User: The target is a DUF6894 domain-containing protein from the Rhizobium/Agrobacterium group.

Target sequence: MPRYFFSLDFSEETIADPDGGEASDLNAARDDARAAIREIAAQYLKAGIQLTLISITICDSDNRELAKVTTGEALD

Starting minibinder: HSRIIRKLLKYGLMHLFKQLLKQLGSAREAFDAIVDFVKEEGSEVATEAAKEAFKEYVEENPEEENEELLEELFEEL

Modelled complex:
């Protein structure tokens, strides 16, 4: 399975996962990113903290951007 | 599938914890808040993500108080 690399893009910082993860294809990786954003947003909502996560960016092993799942897209 | 989601949620919870720590001024209060939210949700993925996030915080801040707090919170989870 292909390996994809993820970055969480907050308004004040970007947090990158250097290890990445395997998914069957890009759409599967996008679905995982979407689900993760929903879980993160739920925790922020319960905490009463403003969510500053803008998007999760998905890259290949060459650090080329393949997709960007925005928070708005994930919650729509 | 859940492995990617759990890892991404871990990073999100670490970020949330830092915001809560800043707002509340107490690691105990910040941890307790996340534990309460995770338990209320009842999600195995969120529970494991929270455990991993707490362990990573304590590894970065290795103080006896934080290690004791981690042990107490793991018993609750």
């Amino acid at each position: 399975m292909p390996r994809y690399f993820f970055s969480l893009d907050f308004s004040e910082e970007t947090i990158a996962d250097p290890d990445g993860g395997e998914a069957s294809d890009l759409n599967a990786a996008r679905d995982d990113a979407r689900a993760a954003i929903r879980e993160i947003a739920a925790q922020y909502l319960k905490a009463g903290i403003q969510l500053t996560l803008i998007s999760i960016t998905i890259c290949d092993s060459d650090n080329r951007e393949l997709a960007k799942v925005t928070t708005g897209e994930a919650l729509d | 599938h859940s492995r990617i989601i759990r890892k991404l949620l871990k990073y999100g919870l670490m970020h949330l914890f830092k915001q809560l720590l800043k707002q509340l001024g107490s690691a105990r209060e910040a941890f307790d808040a996340i534990v309460d939210f995770v338990k209320e949700e009842g999600s195995e993925v969120a529970t494991e993500a929270a455990k991993e996030a707490f362990k990573e915080y304590v590894e970065e801040n290795p103080e006896e108080e934080n290690e004791e707090l981690l042990e107490e919170l793991f018993e609750e989870l």

Expert: All structures and binding changes here are computed predictions, not laboratory measurements.

User: What happens in the first trial, L9M+L13R+E40D?

Expert: Predicted affinity decreases sharply. Binder Leu9 lies against target Glu39 and Ile40, whereas methionine keeps only Glu39. Binder Arg13 still meets target Gln43, and binder Asp40 gains a salt bridge to target Lys46. Lost hydrophobic packing may outweigh that bridge, though no substitution is isolated.

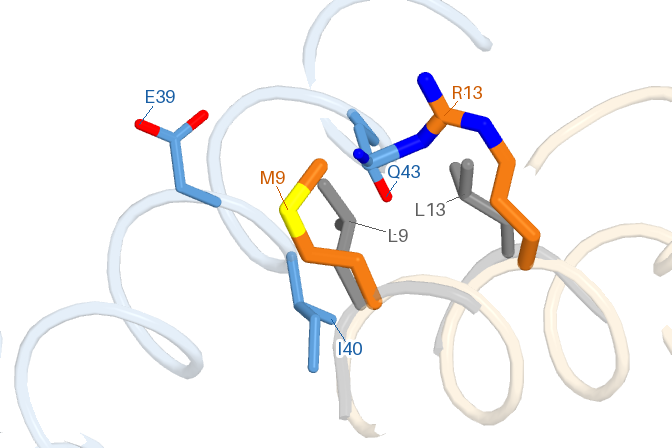
L9M+L13R near target Glu39, Ile40 and Gln43, with old side chains gray, new ones orange and target residues blue. Throughout, dashed lines are the polar contacts of just the one model drawn; a bond that most other predictions lack is treated as absent in the text.

User: What about L8A+L9F+E41V?

Expert: It ranks far worse. Shrinking binder Leu8 loses target Phe6, binder Phe9 trades target Ile40 for Gln43, and binder Val41 cannot keep glutamate's hydrogen bond to target Gln43. The hydrophobic patch appears less well covered.

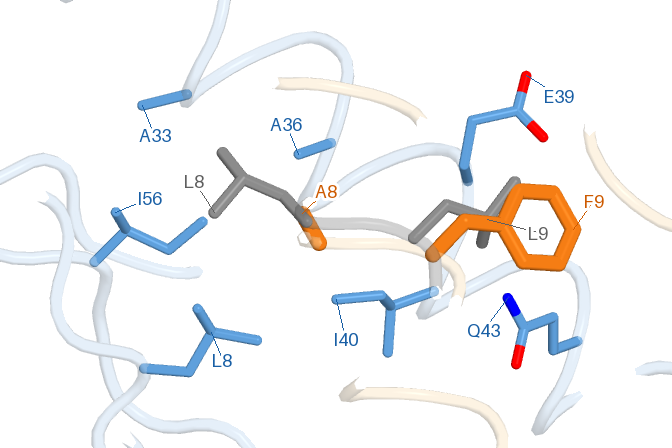
L8A+L9F beside target Ala36, Glu39, Ile40 and Gln43.

User: And I5T?

Expert: Predicted affinity is about unchanged. Like isoleucine, threonine touches target Ala35 and Ala36. Packing against target Asp32 gives way to a hydrogen bond with its backbone, plausibly an even exchange.

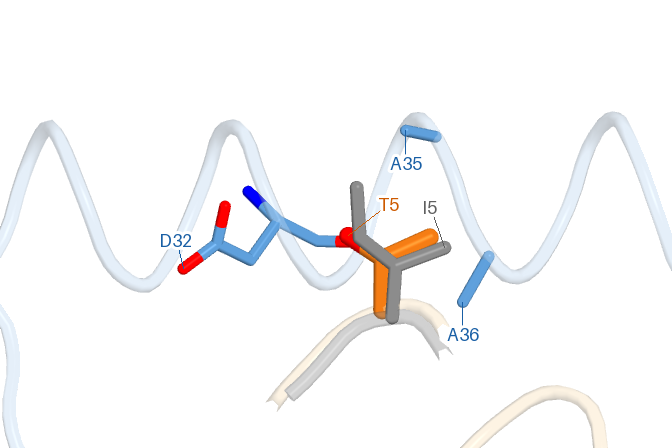
I5T beside target Asp32, Ala35 and Ala36.

User: How does I4T+K7L+L8Y fare?

Expert: This is expected to be a much weaker binder. Binder position 4 exchanges packing on target Phe6, Gly21 and Asp32 for a hydrogen bond to the target's Glu22 backbone. Replacing binder Lys7 removes its salt bridge to target Asp17. Binder Tyr8 reaches more residues than leucine, but its bulk may displace its neighbors, which lose contacts.

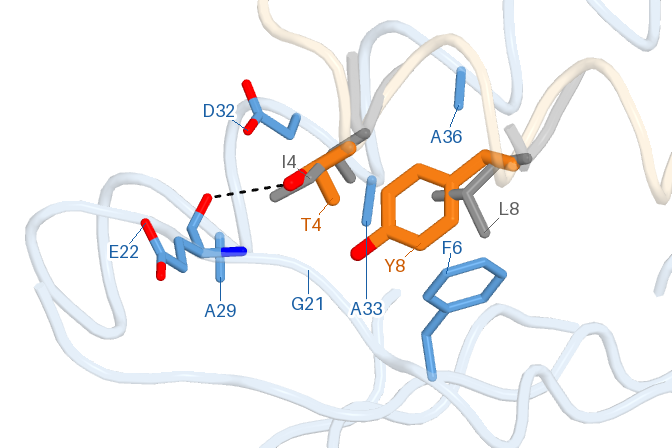
I4T+L8Y near target Phe6, Glu22, Asp32 and Ala36.

User: What does L16I+L20E+E41L do?

Expert: It ranks worse. Binder Leu16 nestles among target Gln43, Tyr44, Ala47 and Ile49; isoleucine loses the latter two and a backbone hydrogen bond to Tyr44. Binder Glu20 puts a charge beside nonpolar target Ile49, and binder Leu41 gives up the hydrogen bond to target Gln43. Any of these could contribute.

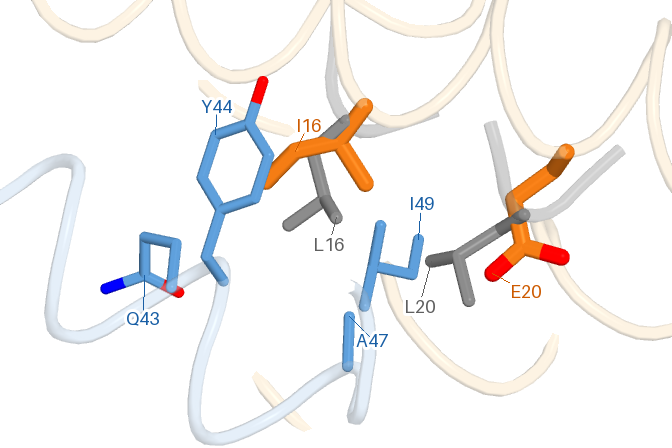
L16I+L20E with target Gln43, Tyr44, Ala47 and Ile49.

User: And K18H?

Expert: The ranking barely moves. Neither side chain at this first-helix position makes a lasting contact with the target, which probably explains the tolerance.

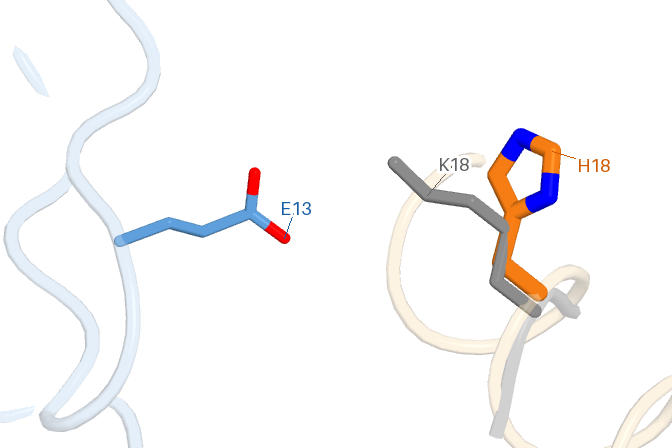
K18H near target Glu13.

User: What about K7S?

Expert: Predicted affinity stays about level. Lysine's salt bridge to target Asp17 and hydrogen bond to the target's Gly20 backbone disappear, while serine hydrogen-bonds to Asp17. A positive charge seems unnecessary here.

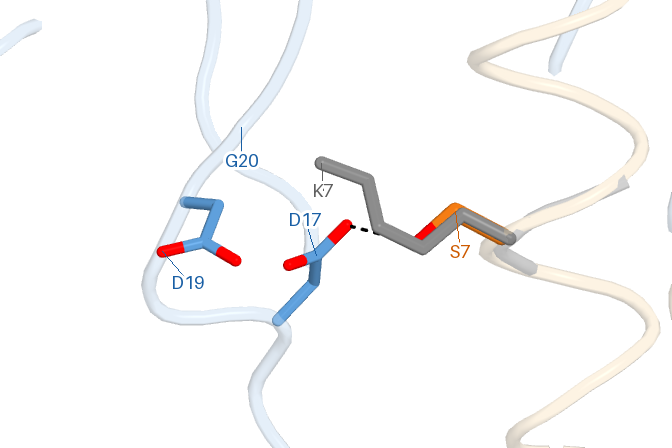
K7S near target Asp17, Asp19 and Gly20.

User: How does Y11I compare?

Expert: It ranks about the same. Isoleucine covers the same target strand residues as tyrosine, Leu8, Ile15 and Asp17, without the hydrogen bond to Asp17. That bond appears dispensable.

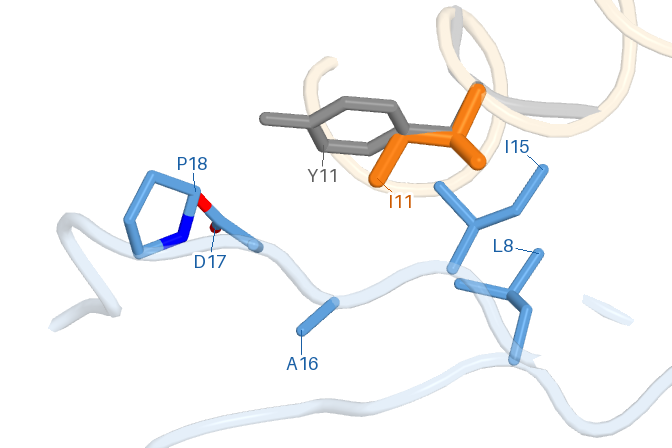
Y11I with target Leu8, Ile15 and Asp17.

User: What happens with G12Q?

Expert: Predicted affinity decreases greatly. Binder Gly12 just grazes target Leu8, Phe10, Ile40 and Tyr44. Glutamine contacts target Ile40, but binder Leu9 loses that residue and binder Tyr11 loses target Leu8. There is probably too little room for the side chain.

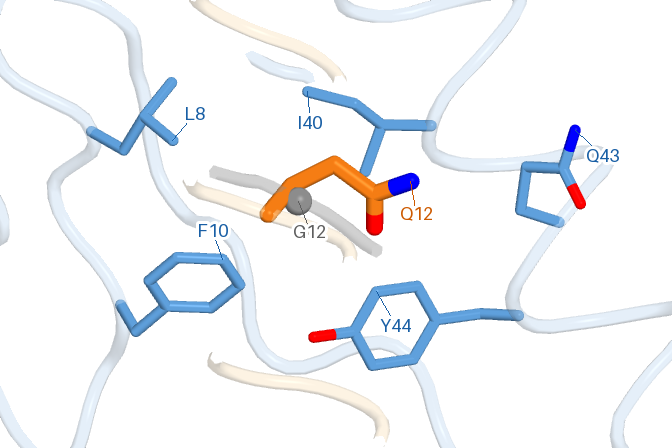
G12Q among target Leu8, Phe10, Ile40 and Tyr44.

User: And L24A?

Expert: It ranks better and replaces the starting design as the running best. Neither residue at this loop position steadily touches the target. Elsewhere, binder Phe37 gains target Gln43 but loses its backbone hydrogen bond to target Lys46, and binder Tyr11 and Leu20 also shed contacts. These changes do not clearly explain the gain.

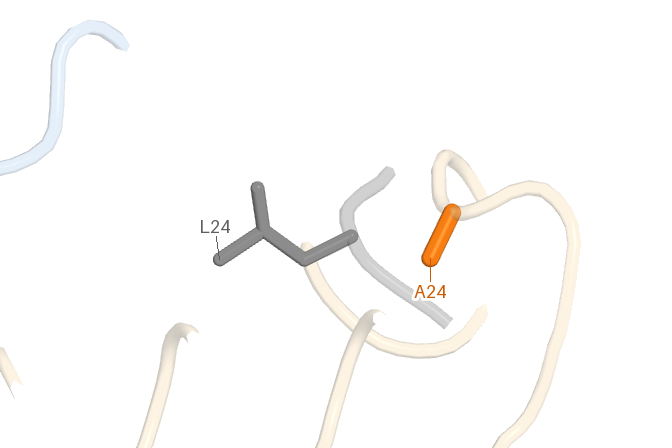
L24A, with no target residue near enough to draw.

User: With L24A carried forward, what does L8A+L9F+L20V do?

Expert: The result is expected to be a far weaker binder. Binder Ala8 loses target Phe6 and only brushes Ala36, while binder Phe9 keeps target Ile40 and binder Val20 keeps target Ile49. Both trials containing L8A+L9F fare badly, suggesting an underfilled position 8, although phenylalanine's bulk could also matter.

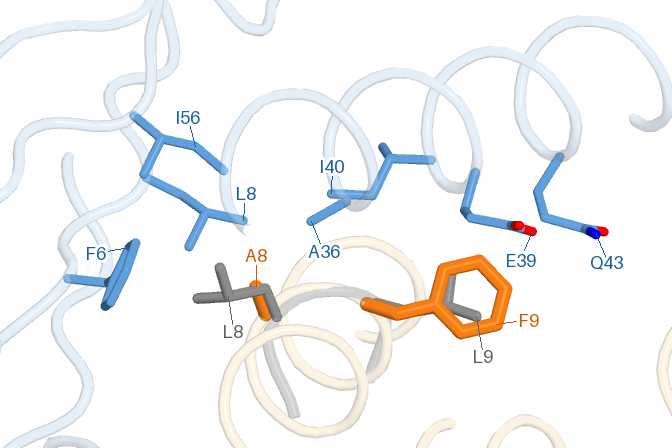
L8A+L9F near target Phe6, Ala36, Glu39 and Ile40.

User: What about I5Y+G12W+H15Y?

Expert: It ranks far worse, and the binder shifts on the target. Binder Trp12 reaches target Leu51 and Leu53, while binder Tyr5 moves to target Glu39, Ile40 and Gln43. Binder Tyr15 lacks histidine's hydrogen bonds to target Glu12 and Tyr44. A large ring in glycine's place may force the shift, though it is not tested alone.

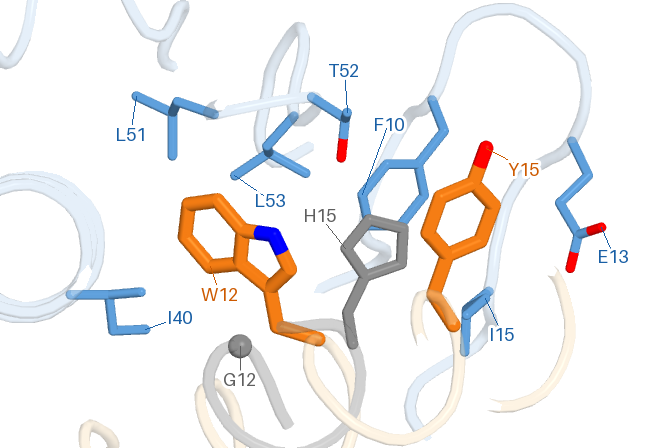
G12W+H15Y with target Phe10, Glu13, Ile40 and Leu53.

User: And H15L+Q19M+E41D?

Expert: Predicted affinity changes little. Binder Leu15 loses histidine's hydrogen bonds but still contacts target Phe10 and Glu13, and binder Met19 settles against target Ile49, perhaps compensating. Binder Asp41 preserves glutamate's hydrogen bond to target Gln43 and salt bridge to target Lys46.

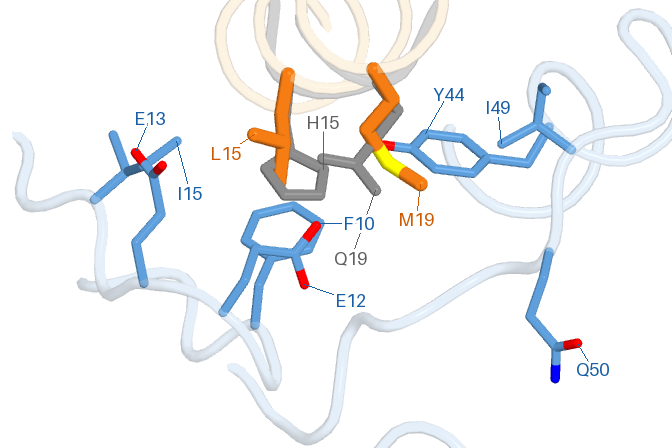
H15L+Q19M near target Phe10, Glu13, Tyr44 and Ile49.

User: How does S2D+L16R+F37L fare?

Expert: Predicted affinity decreases steeply. Binder Asp2 loses serine's hydrogen bond to target Asp32, whose like charge may repel it. Binder Arg16 loses target Gln43 and Ala47. Binder Leu37 merely brushes target Ala47, where phenylalanine covers Gln43, Lys46 and Ala47. The cost cannot be assigned to one substitution.

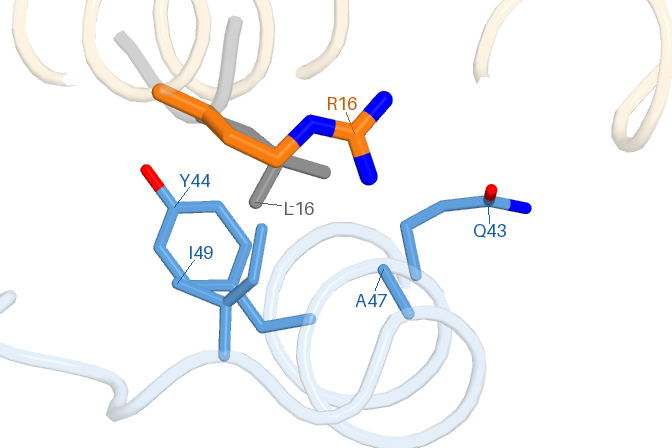
L16R with target Gln43, Tyr44, Ala47 and Ile49.

User: What does G12F do?

Expert: It ranks much worse. The ring contacts target Phe10, Ile40 and Gln43, but binder Tyr11 loses target Leu8, and binder His15 loses its hydrogen bond to target Tyr44. Polar glutamine and nonpolar phenylalanine are each costly alone, so size is the likely problem.

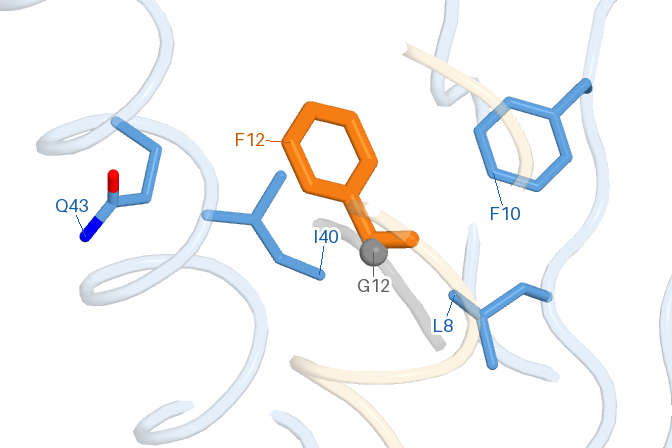
G12F among target Leu8, Phe10, Ile40 and Gln43.

User: And I5R+L13N+L16V?

Expert: A weaker binder is expected. Binder Arg5 gains a salt bridge to target Asp32 but loses target Ala36. Binder Asn13 scarcely reaches target Gln43, which leucine rests against, and binder Val16 loses target Ala47 and the backbone hydrogen bond to target Tyr44. Again, a new salt bridge seems not to repay lost packing.

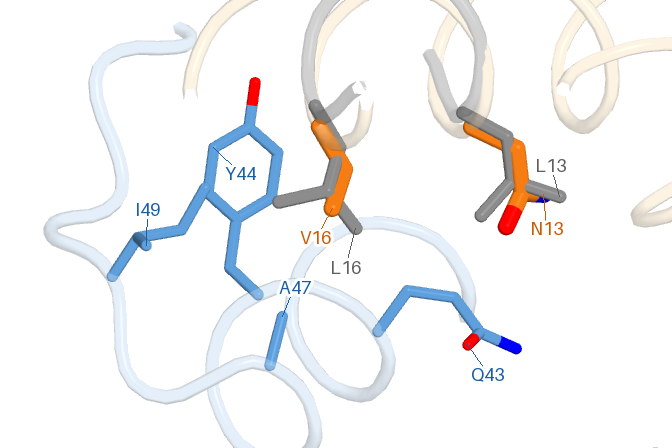
L13N+L16V near target Gln43, Tyr44, Ala47 and Ile49.

User: What about I5T+L20M+A30G?

Expert: Predicted affinity increases, making this the running best. Binder Thr5 hydrogen-bonds to the target's Asp32 backbone, binder Met20 keeps target Ile49, and binder His1 gains a hydrogen bond to target Glu39. Binder position 30, in the second helix, has no stable target contact either way. I5T alone is neutral in the starting design, so the other substitutions or the combination probably matter.

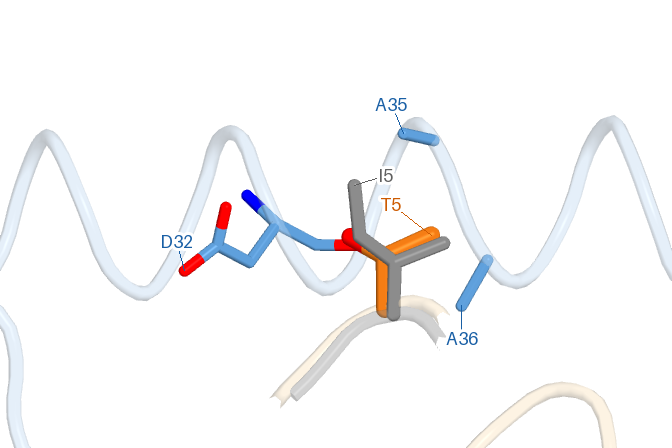
I5T with target Asp32, Ala35 and Ala36.

User: On that design, what does F37M do?

Expert: It ranks about equally, so the running best keeps phenylalanine. Methionine retains target Gln43 and Ala47 while losing Lys46, suggesting that a long nonpolar side chain can stand in for the ring.

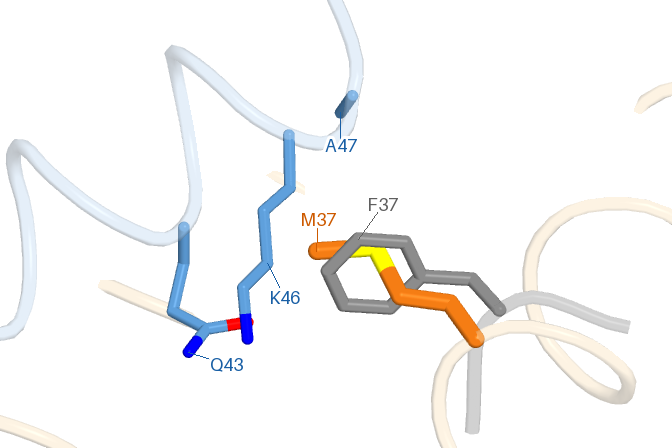
F37M beside target Gln43, Lys46 and Ala47.

User: Which design ranks best overall?

Expert: The one carrying I5T+L20M+L24A+A30G, whose interface is confidently predicted: HSRITRKLLKYGLMHLFKQMLKQAGSAREGFDAIVDFVKEEGSEVATEAAKEAFKEYVEENPEEENEELLEELFEEL

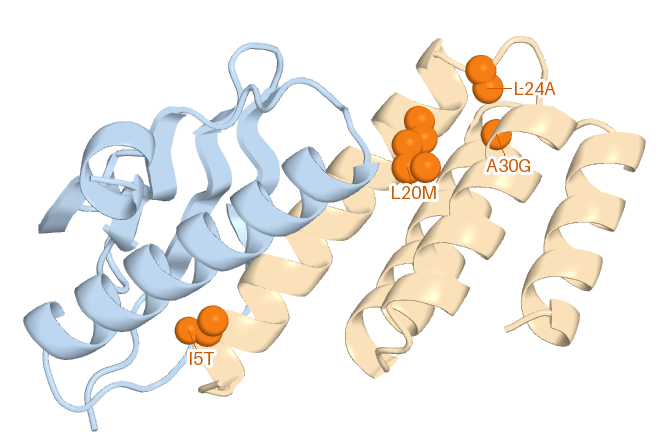
The final complex, with the target pale blue, the binder pale orange and side chains that differ from the start as orange spheres.

User: What does this target want from a binder?

Expert: The predictions favor a first helix lying close against the target's nonpolar surface. Binder Ile4 and Leu8 cover target Phe6, binder Leu9 covers target Ile40, and binder Leu16 fits among target Gln43, Tyr44, Ala47 and Ile49. Replacing these leucines or the isoleucine consistently ranks worse, though always alongside other substitutions. The clearest preference is for glycine at binder position 12.

Around that core, the predictions favor leucine at binder position 13, phenylalanine or methionine at 37, and an acidic residue at 41 facing target Gln43 and Lys46. Binder position 5 accepts isoleucine or threonine, 7 lysine or serine, and 11 tyrosine or isoleucine. Both gains include a smaller residue away from the interface, for reasons the contacts leave open.

They disfavor bulk at binder position 12, combinations that shrink positions 8 or 16, and trading hydrophobic packing for salt bridges.